A binder for this site has to cover nonpolar side chains on a mostly helical surface while accommodating the glutamines, glutamates and arginines around them. Burying the first kind pays, but burying the second without a partner costs. The target is an effector-associated domain 2-containing protein from Amycolatopsis, possibly a single domain of it, and the binder is a nanobody.

Target sequence: MDSPFFRLVNALDAVPCIAGQSSRDLVIGQLRPAISGAIRYHAQRRLQVIEILRACLDHQGGVQELLTILAELEGDSLPLRRLVETFCEVLPRMGG

Starting nanobody: EVQLVESGGGLVQAGGSLRLSCVASGITSDIDFYAWYRQPPGNERDWVATIYRDITFYADSVKGRFTVSRDNAKNTLYLQMNSLEPEDTATYYCWDAKNRIWGQGTLVTVSS

Here is the predicted structure of the unmutated complex.
């Protein structure tokens, strides 16, 4: 999976508070209503991660809001650092 | 309207140092998620360093040699570049991740 989007999906999927459904739902609920309302529910973890990422990318400041929430829940963790690094490497190439 | 203006580029001998500045105008809040990128001549723009909140991240090629920092009172992002190598020759850009806005760039040339 070399596409910029799927690199971000993989990095987000690795964050521990995304792994459990209840903590994932907490993350979704902390996003502003315009973003959280755009996230379709999926029981399968990877599909839900894709929806979270898509919604955050579609809204100005959405990625930053997601990272802030994850940092509040995870603290300074290696998976979170990897996610930020991946965003910086790929986000400028995704257009817009 | 947000604008980013880089400065501090120039010609330096290998082993030398430079400090780049990126001044953000039109911003009313702290520098929160900003990055430095560079574009070597004839190549793609590559990530260099990021500051997010108080955490810093570096590309492997610059780790230990470059330091990113900020001064919120001046709305300024800095890149301290030490032990410069000819491979560091590039136009350096500041990037605001929140607004997805690029600066105009500042040229750094490292001669051997």
């Amino acid at each position: 999976m070399d596409s910029p989007f799927f690199r971000l999906v993989n990095a987000l999927d690795a964050v521990p508070c995304i792994a459990g459904q209840s903590s994932r739902d907490l993350v979704i609920g902390q996003l502003r209503p315009a973003i959280s309302g755009a996230i379709r529910y999926h029981a399968q973890r990877r599909l839900q991660v894709i929806e979270i990422l898509r919604a955050c990318l579609d809204h100005q400041g959405g990625v930053q809001e997601l990272l802030t929430i994850l940092a509040e829940l995870e603290g300074d963790s290696l998976p979170l650092r990897r996610l930020v690094e991946t965003f910086c490497e790929v986000l400028p190439r995704m257009g817009g | 309207e947000v604008q980013l203006v880089e400065s501090g580029g120039g010609l330096v001998q290998a082993g030398g140092s430079l400090r780049l500045s990126c001044v953000a105008s039109g911003i009313t809040s702290d520098i929160d998620f900003y990055a430095w990128y560079r574009q070597p001549p004839g190549n793609e723009r590559d990530w260099v360093a990021t500051i997010y909140r108080d955490i810093t991240f570096y590309a492997d090629s610059v780790k230990g040699r470059f330091t990113v920092s900020r001064d919120n009172a001046k709305n300024t992002l800095y890149l301290q570049m030490n032990s410069l190598e000819p491979e560091d020759t590039a136009t350096y850009y500041c990037w605001d991740a929140k607004n997805r806005i690029w600066g105009q760039g500042t040229l750094v040339t490292v001669s051997s």

Every structure and verdict here is a computer prediction, and none comes from the bench. Residues are numbered sequentially along each chain, not by an antibody scheme. Each candidate alters the incumbent, the best nanobody so far, and is judged against it.

Q: What does F33P/Y52Q, spanning CDR1 and CDR2, do?

A: It scores below the incumbent. The binder's Phe33 lay against target Leu67, Val84 and Cys88, while its Tyr52 touched Leu67 and hydrogen-bonded to Thr68. With both rings gone, no reliable binding mode emerges. Lost nonpolar surface is a plausible cause, but the blame cannot be divided.

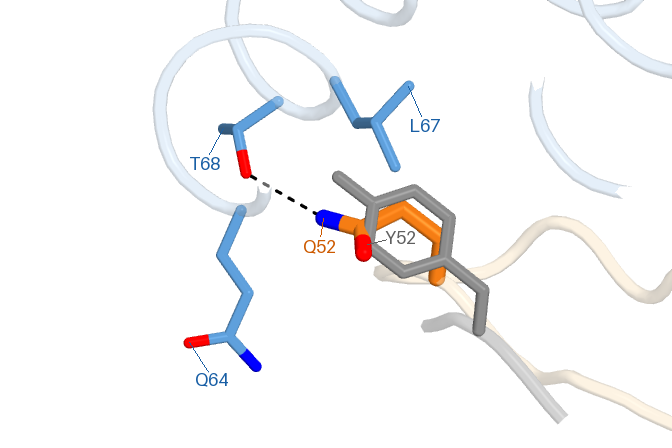
Y52Q beside target Gln64, Leu67 and Thr68, with the old side chain gray, the new one orange and target residues blue. The close-ups each come from a single predicted structure, whose polar contacts are dashed; the text counts only contacts that most of the models share.

Q: How does T50G in CDR2 fare?

A: It is predicted to be harmless. Thr50 rested on the target's Cys88, whereas glycine makes no consistent contact. The binder's Trp47 gains target Glu89, and its Glu44 loses a salt bridge to Arg93. The threonine appears dispensable.

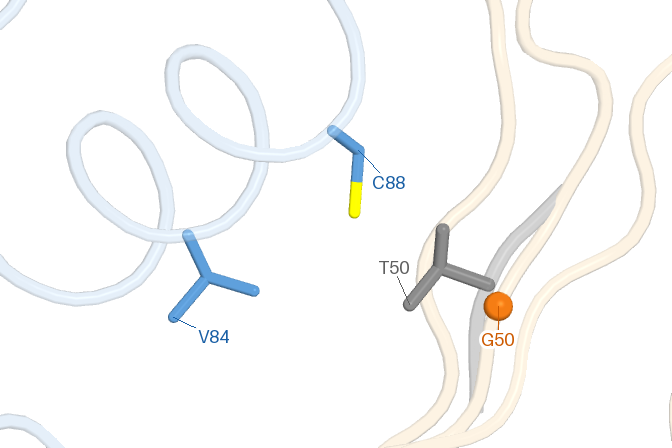
T50G near target Val84 and Cys88.

Q: And A97I, in CDR3?

A: It scores level with the incumbent. Alanine had no stable partner, and isoleucine only grazes target Cys88 and Leu91, while the binder's Phe33 loses Cys88. The added bulk seems to bury little.

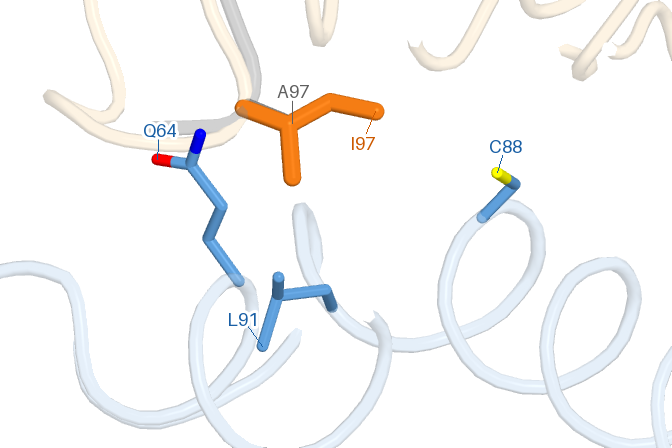
A97I near target Gln64, Cys88 and Leu91.

Q: What comes of F33V/K98L, in CDR1 and CDR3?

A: The pair is predicted to weaken binding greatly. Valine shrinks the side chain that covered the target's Leu67, Val84 and Cys88, and leucine replaces a lysine that leaned on its Gln64. The complex cannot be placed with confidence, and either substitution could be responsible.

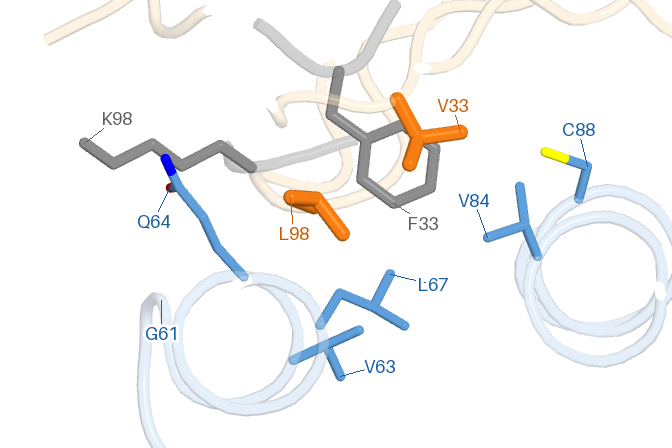
F33V/K98L with target Gly61, Gln64, Leu67, Val84 and Cys88.

Q: How does F33Y/R53L compare?

A: It underperforms badly in silico. Tyrosine adds a hydroxyl to a ring facing nonpolar target residues, and leucine removes a CDR2 charge that only brushed target Thr68. Burying a hydroxyl could be costly, but without a dependable model or separate tests that remains a guess.

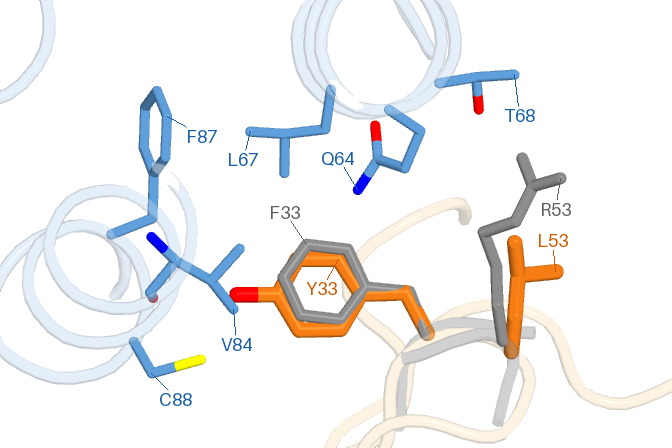
F33Y/R53L laid onto the earlier design's pose, with target Gln64, Leu67, Thr68, Val84 and Phe87.

Q: What about F33V/K98Y?

A: It scores far below the incumbent, again with no trustworthy arrangement of the two proteins. A ring replaces the flexible lysine beside target Gln64, but the accompanying valine prevents a verdict on tyrosine itself.

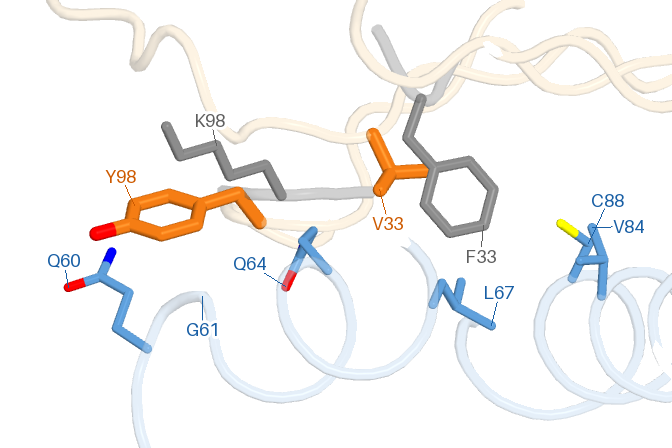
F33V/K98Y with target Gln60, Gln64, Leu67, Val84 and Cys88.

Q: What does K98L do alone?

A: It is predicted to be very harmful, and it too leaves the binding mode unresolved. This substitution suffices to account for the F33V/K98L result, so that candidate says little about valine. Lysine's charge or flexibility may suit the polar surroundings of target Gln64, though its modest contact hardly explains so large an effect.

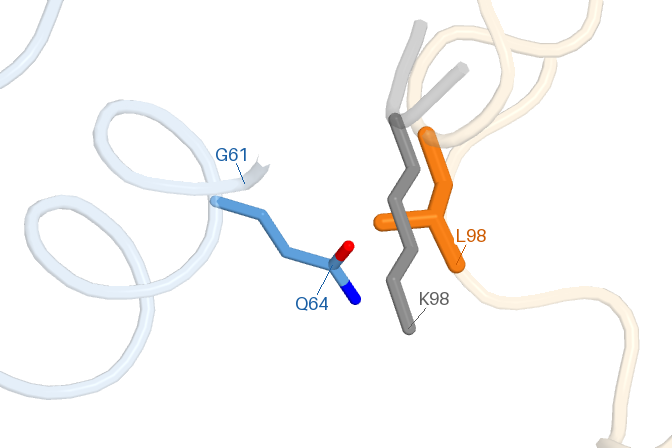
K98L beside target Gly61 and Gln64.

Q: What follows from reversing a CDR3 charge with R100E?

A: It is predicted to strengthen binding greatly. Arginine lay against target Leu91. Glutamate instead meets the target's Gln60 and hydrogen-bonds to the Gly61 backbone and Gln64, where amide groups probably suit a carboxylate. Elsewhere, the binder's Phe33 gains Phe87, and its Tyr52 trades hydrogen bonds with Thr68 for one to the Leu67 backbone. R100E is carried forward in the new incumbent.

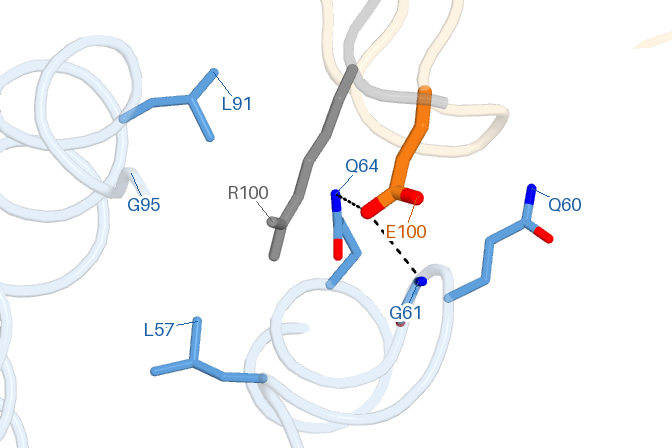
R100E with target Gln60, Gly61, Gln64 and Leu91.

Q: Where does F57T, in CDR2, land?

A: It scores about the same as the incumbent. The ring's contacts with target Arg81 and Val84 give way to a hydrogen bond with Glu85, and the binder's Arg53 gains a salt bridge to Glu72. Polar gains may offset the lost packing.

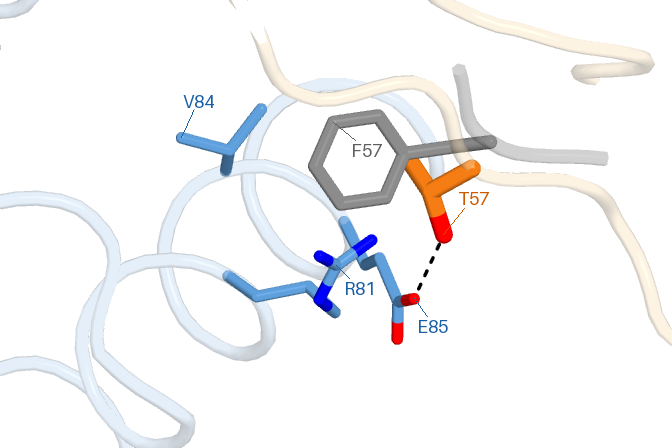
F57T beside target Arg81, Val84 and Glu85.

Q: What is the effect of F33R?

A: It is predicted to impair binding severely. In the incumbent, Phe33 spans the target's Gln64, Leu67, Val84, Phe87 and Cys88, and arginine keeps only Gln64. A charged group is probably unwelcome beside that nonpolar patch.

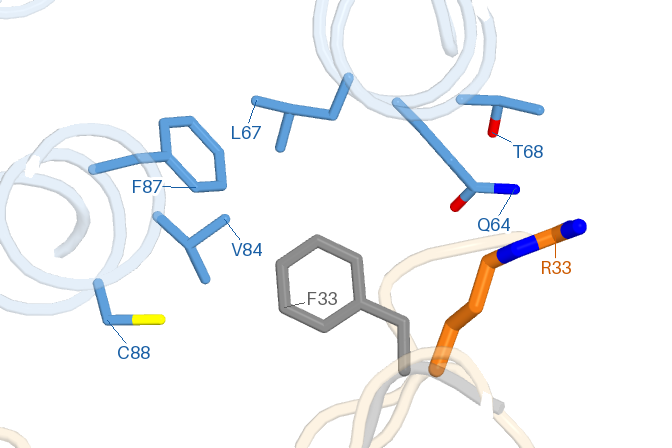
F33R with target Gln64, Leu67, Val84, Phe87 and Cys88.

Q: How do F57L/E100K perform together?

A: They underperform in silico. Leucine keeps target Arg81 and Val84 and adds Glu85. Lysine gives up glutamate's hydrogen bonds and merely skims the target's terminal Gly96. Since it cannot accept hydrogen bonds, lysine is the likelier culprit, although the pair does not isolate it.

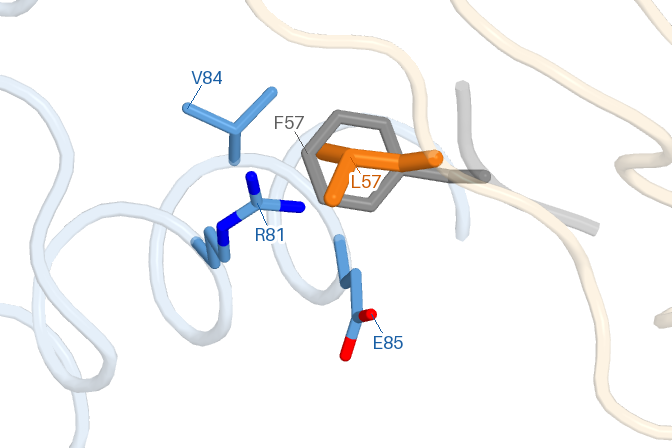
F57L beside target Arg81, Val84 and Glu85.

Q: What happens with E100T?

A: No real change in binding is predicted. Threonine lacks glutamate's bonds to target Gly61 and Gln64 but forms its own to Gln60. A compact hydrogen-bonding group apparently serves as well as a negative charge, though the incumbent keeps glutamate.

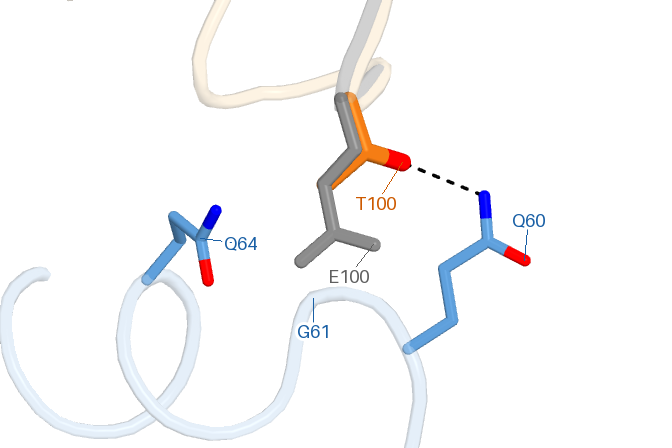
E100T beside target Gln60, Gly61 and Gln64.

Q: And E100P?

A: This one scores below the incumbent. Proline has only a glancing contact with target Gln60, and the binder's Ile55 loses Arg81. The missing hydrogen bonds probably matter, and proline may also constrain the loop.

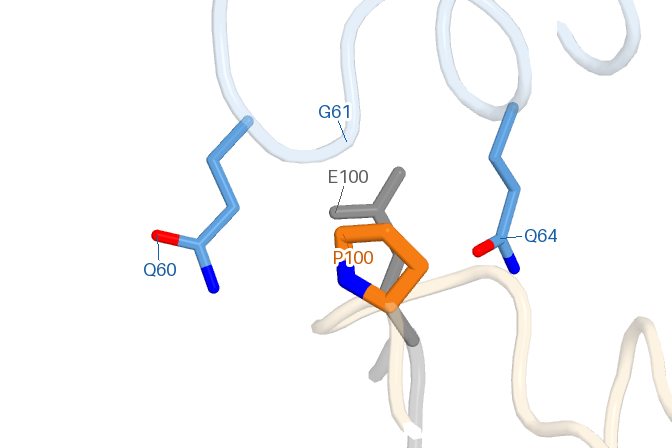
E100P beside target Gln60, Gly61 and Gln64.

Q: What about E100Y?

A: A large weakening of binding is predicted. Tyrosine lies against target Gln60, Gly61 and Gln64 without hydrogen-bonding to them, and the binder's Trp102 loses Leu91. Covering these polar groups without pairing them may be worse than leaving them to water.

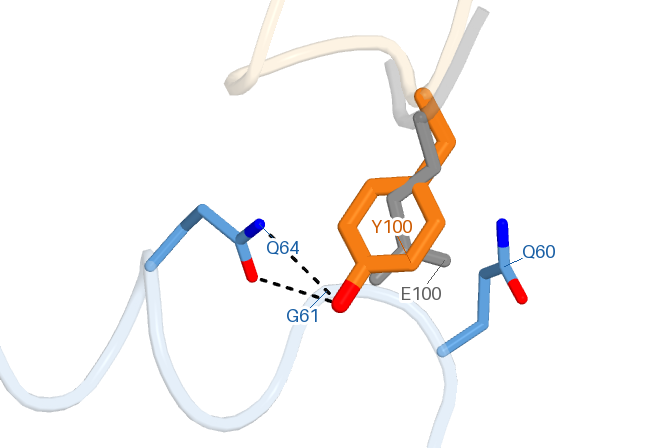
E100Y beside target Gln60, Gly61 and Gln64.

Q: How does Y58F in CDR2 turn out?

A: It is predicted to be harmless, with no benefit either. Both rings sit at the fringe of the interface, scarcely reaching target Glu85, so the hydroxyl seems to have no job there.

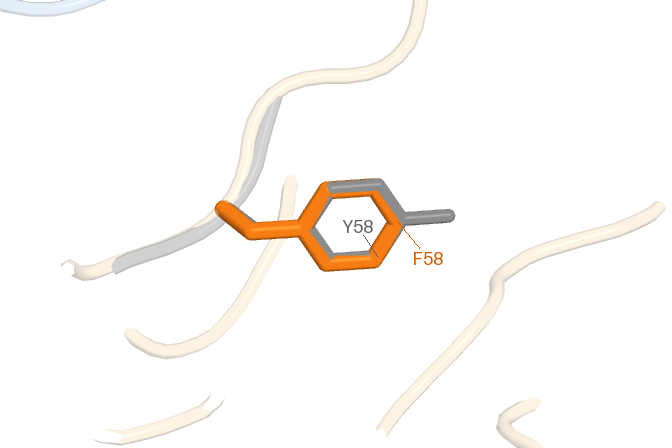
Y58F, with no target residue close enough to draw.

Q: What does F33W bring?

A: It underperforms the incumbent in silico. Tryptophan retains target Gln64, Leu67, Phe87 and Cys88 but loses Val84. The larger ring may fit the available space less well despite being hydrophobic.

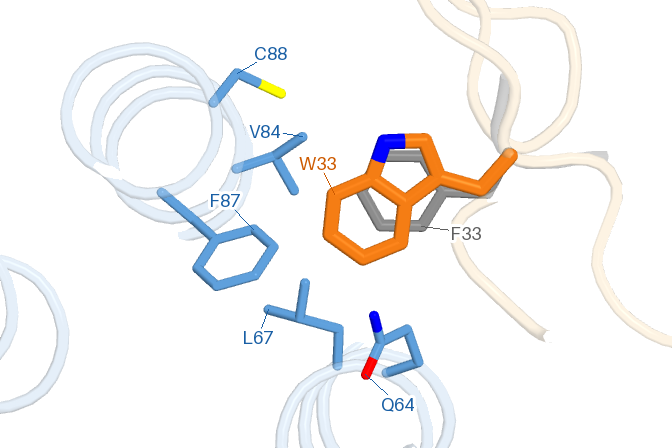
F33W with target Gln64, Leu67, Val84, Phe87 and Cys88.

Q: What results from F33D/E100G?

A: The pair scores far below the incumbent. Aspartate abandons the nonpolar patch and only just reaches target Gln64, while glycine holds none of glutamate's contacts. Both changes look unfavorable in light of other candidates, but their shares are unknown.

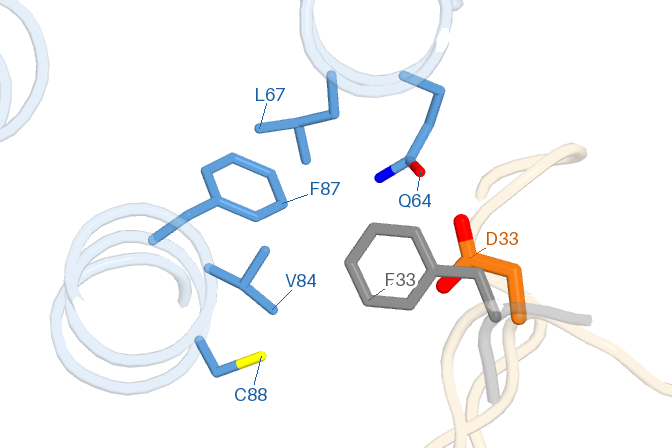
F33D with target Gln64, Leu67, Val84, Phe87 and Cys88.

Q: How does F33V/F57L fare?

A: It is predicted to improve binding and becomes the incumbent. Valine gives up the ring's nonpolar contacts, but its backbone hydrogen-bonds to target Gln64, which the binder's Asp32 and Lys98 now touch as well. Leucine adds target Glu85 to Arg81 and Val84. A smaller residue at 33 may let the loops settle closer to Gln64, though neither substitution can claim the credit alone. The earlier valine candidates both lacked Lys98 and Glu100.

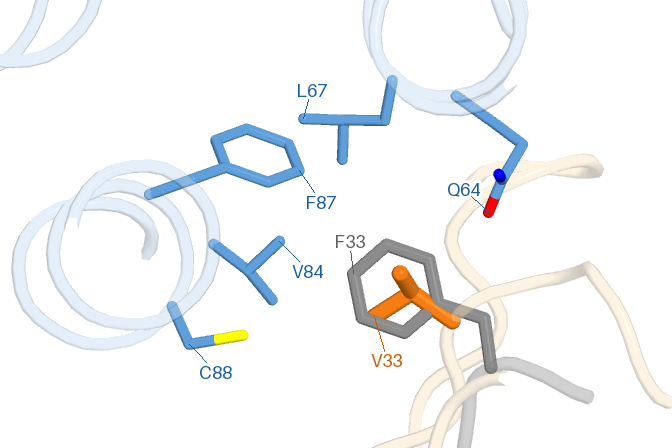
F33V with target Gln64, Leu67, Val84, Phe87 and Cys88.

The best design overall carries F33V/F57L/R100E. It scores far above the starting nanobody, and its interface is modelled with confidence.

Final nanobody: EVQLVESGGGLVQAGGSLRLSCVASGITSDIDVYAWYRQPPGNERDWVATIYRDITLYADSVKGRFTVSRDNAKNTLYLQMNSLEPEDTATYYCWDAKNEIWGQGTLVTVSS

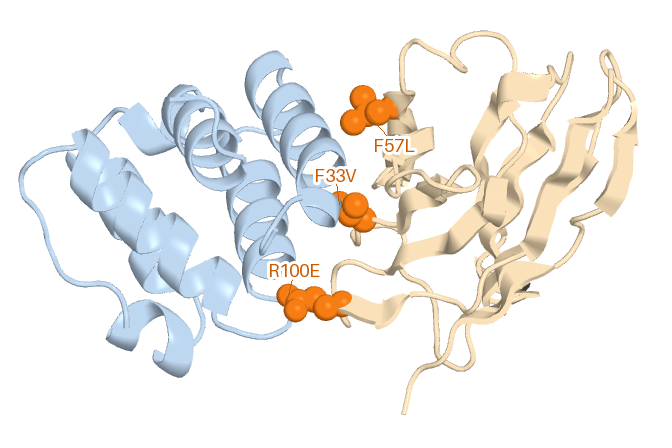
The final complex, with the target pale blue, the binder pale orange and the side chains that differ from the start as orange spheres.

The predictions favor a binder that meets the target's Gln60, Gly61 and Gln64 with polar partners. Binder position 100 does best with glutamate or threonine, and worse with arginine, proline, tyrosine and probably lysine. Position 98 should keep its lysine, since leucine there is very costly and tyrosine has no support.

At binder position 33, the predictions favor an uncharged, nonpolar side chain no larger than phenylalanine, with valine doing well alongside Leu57 and Glu100. Arginine and tryptophan are best avoided, and probably aspartate too. Position 57 accepts phenylalanine, threonine or leucine near target Arg81, Val84 and Glu85, while positions 50, 58 and 97 tolerate the changes tried.

The rest of the modelled interface rests on residues that were never varied. The binder's Tyr37, Trp47, Trp95 and Trp102 cover the target helix from Glu85 to Pro92, and its Glu44 and Asp46 pair with target Arg93. Their importance is untested, but the favored design keeps aromatic cover on that helix and acids beside that arginine.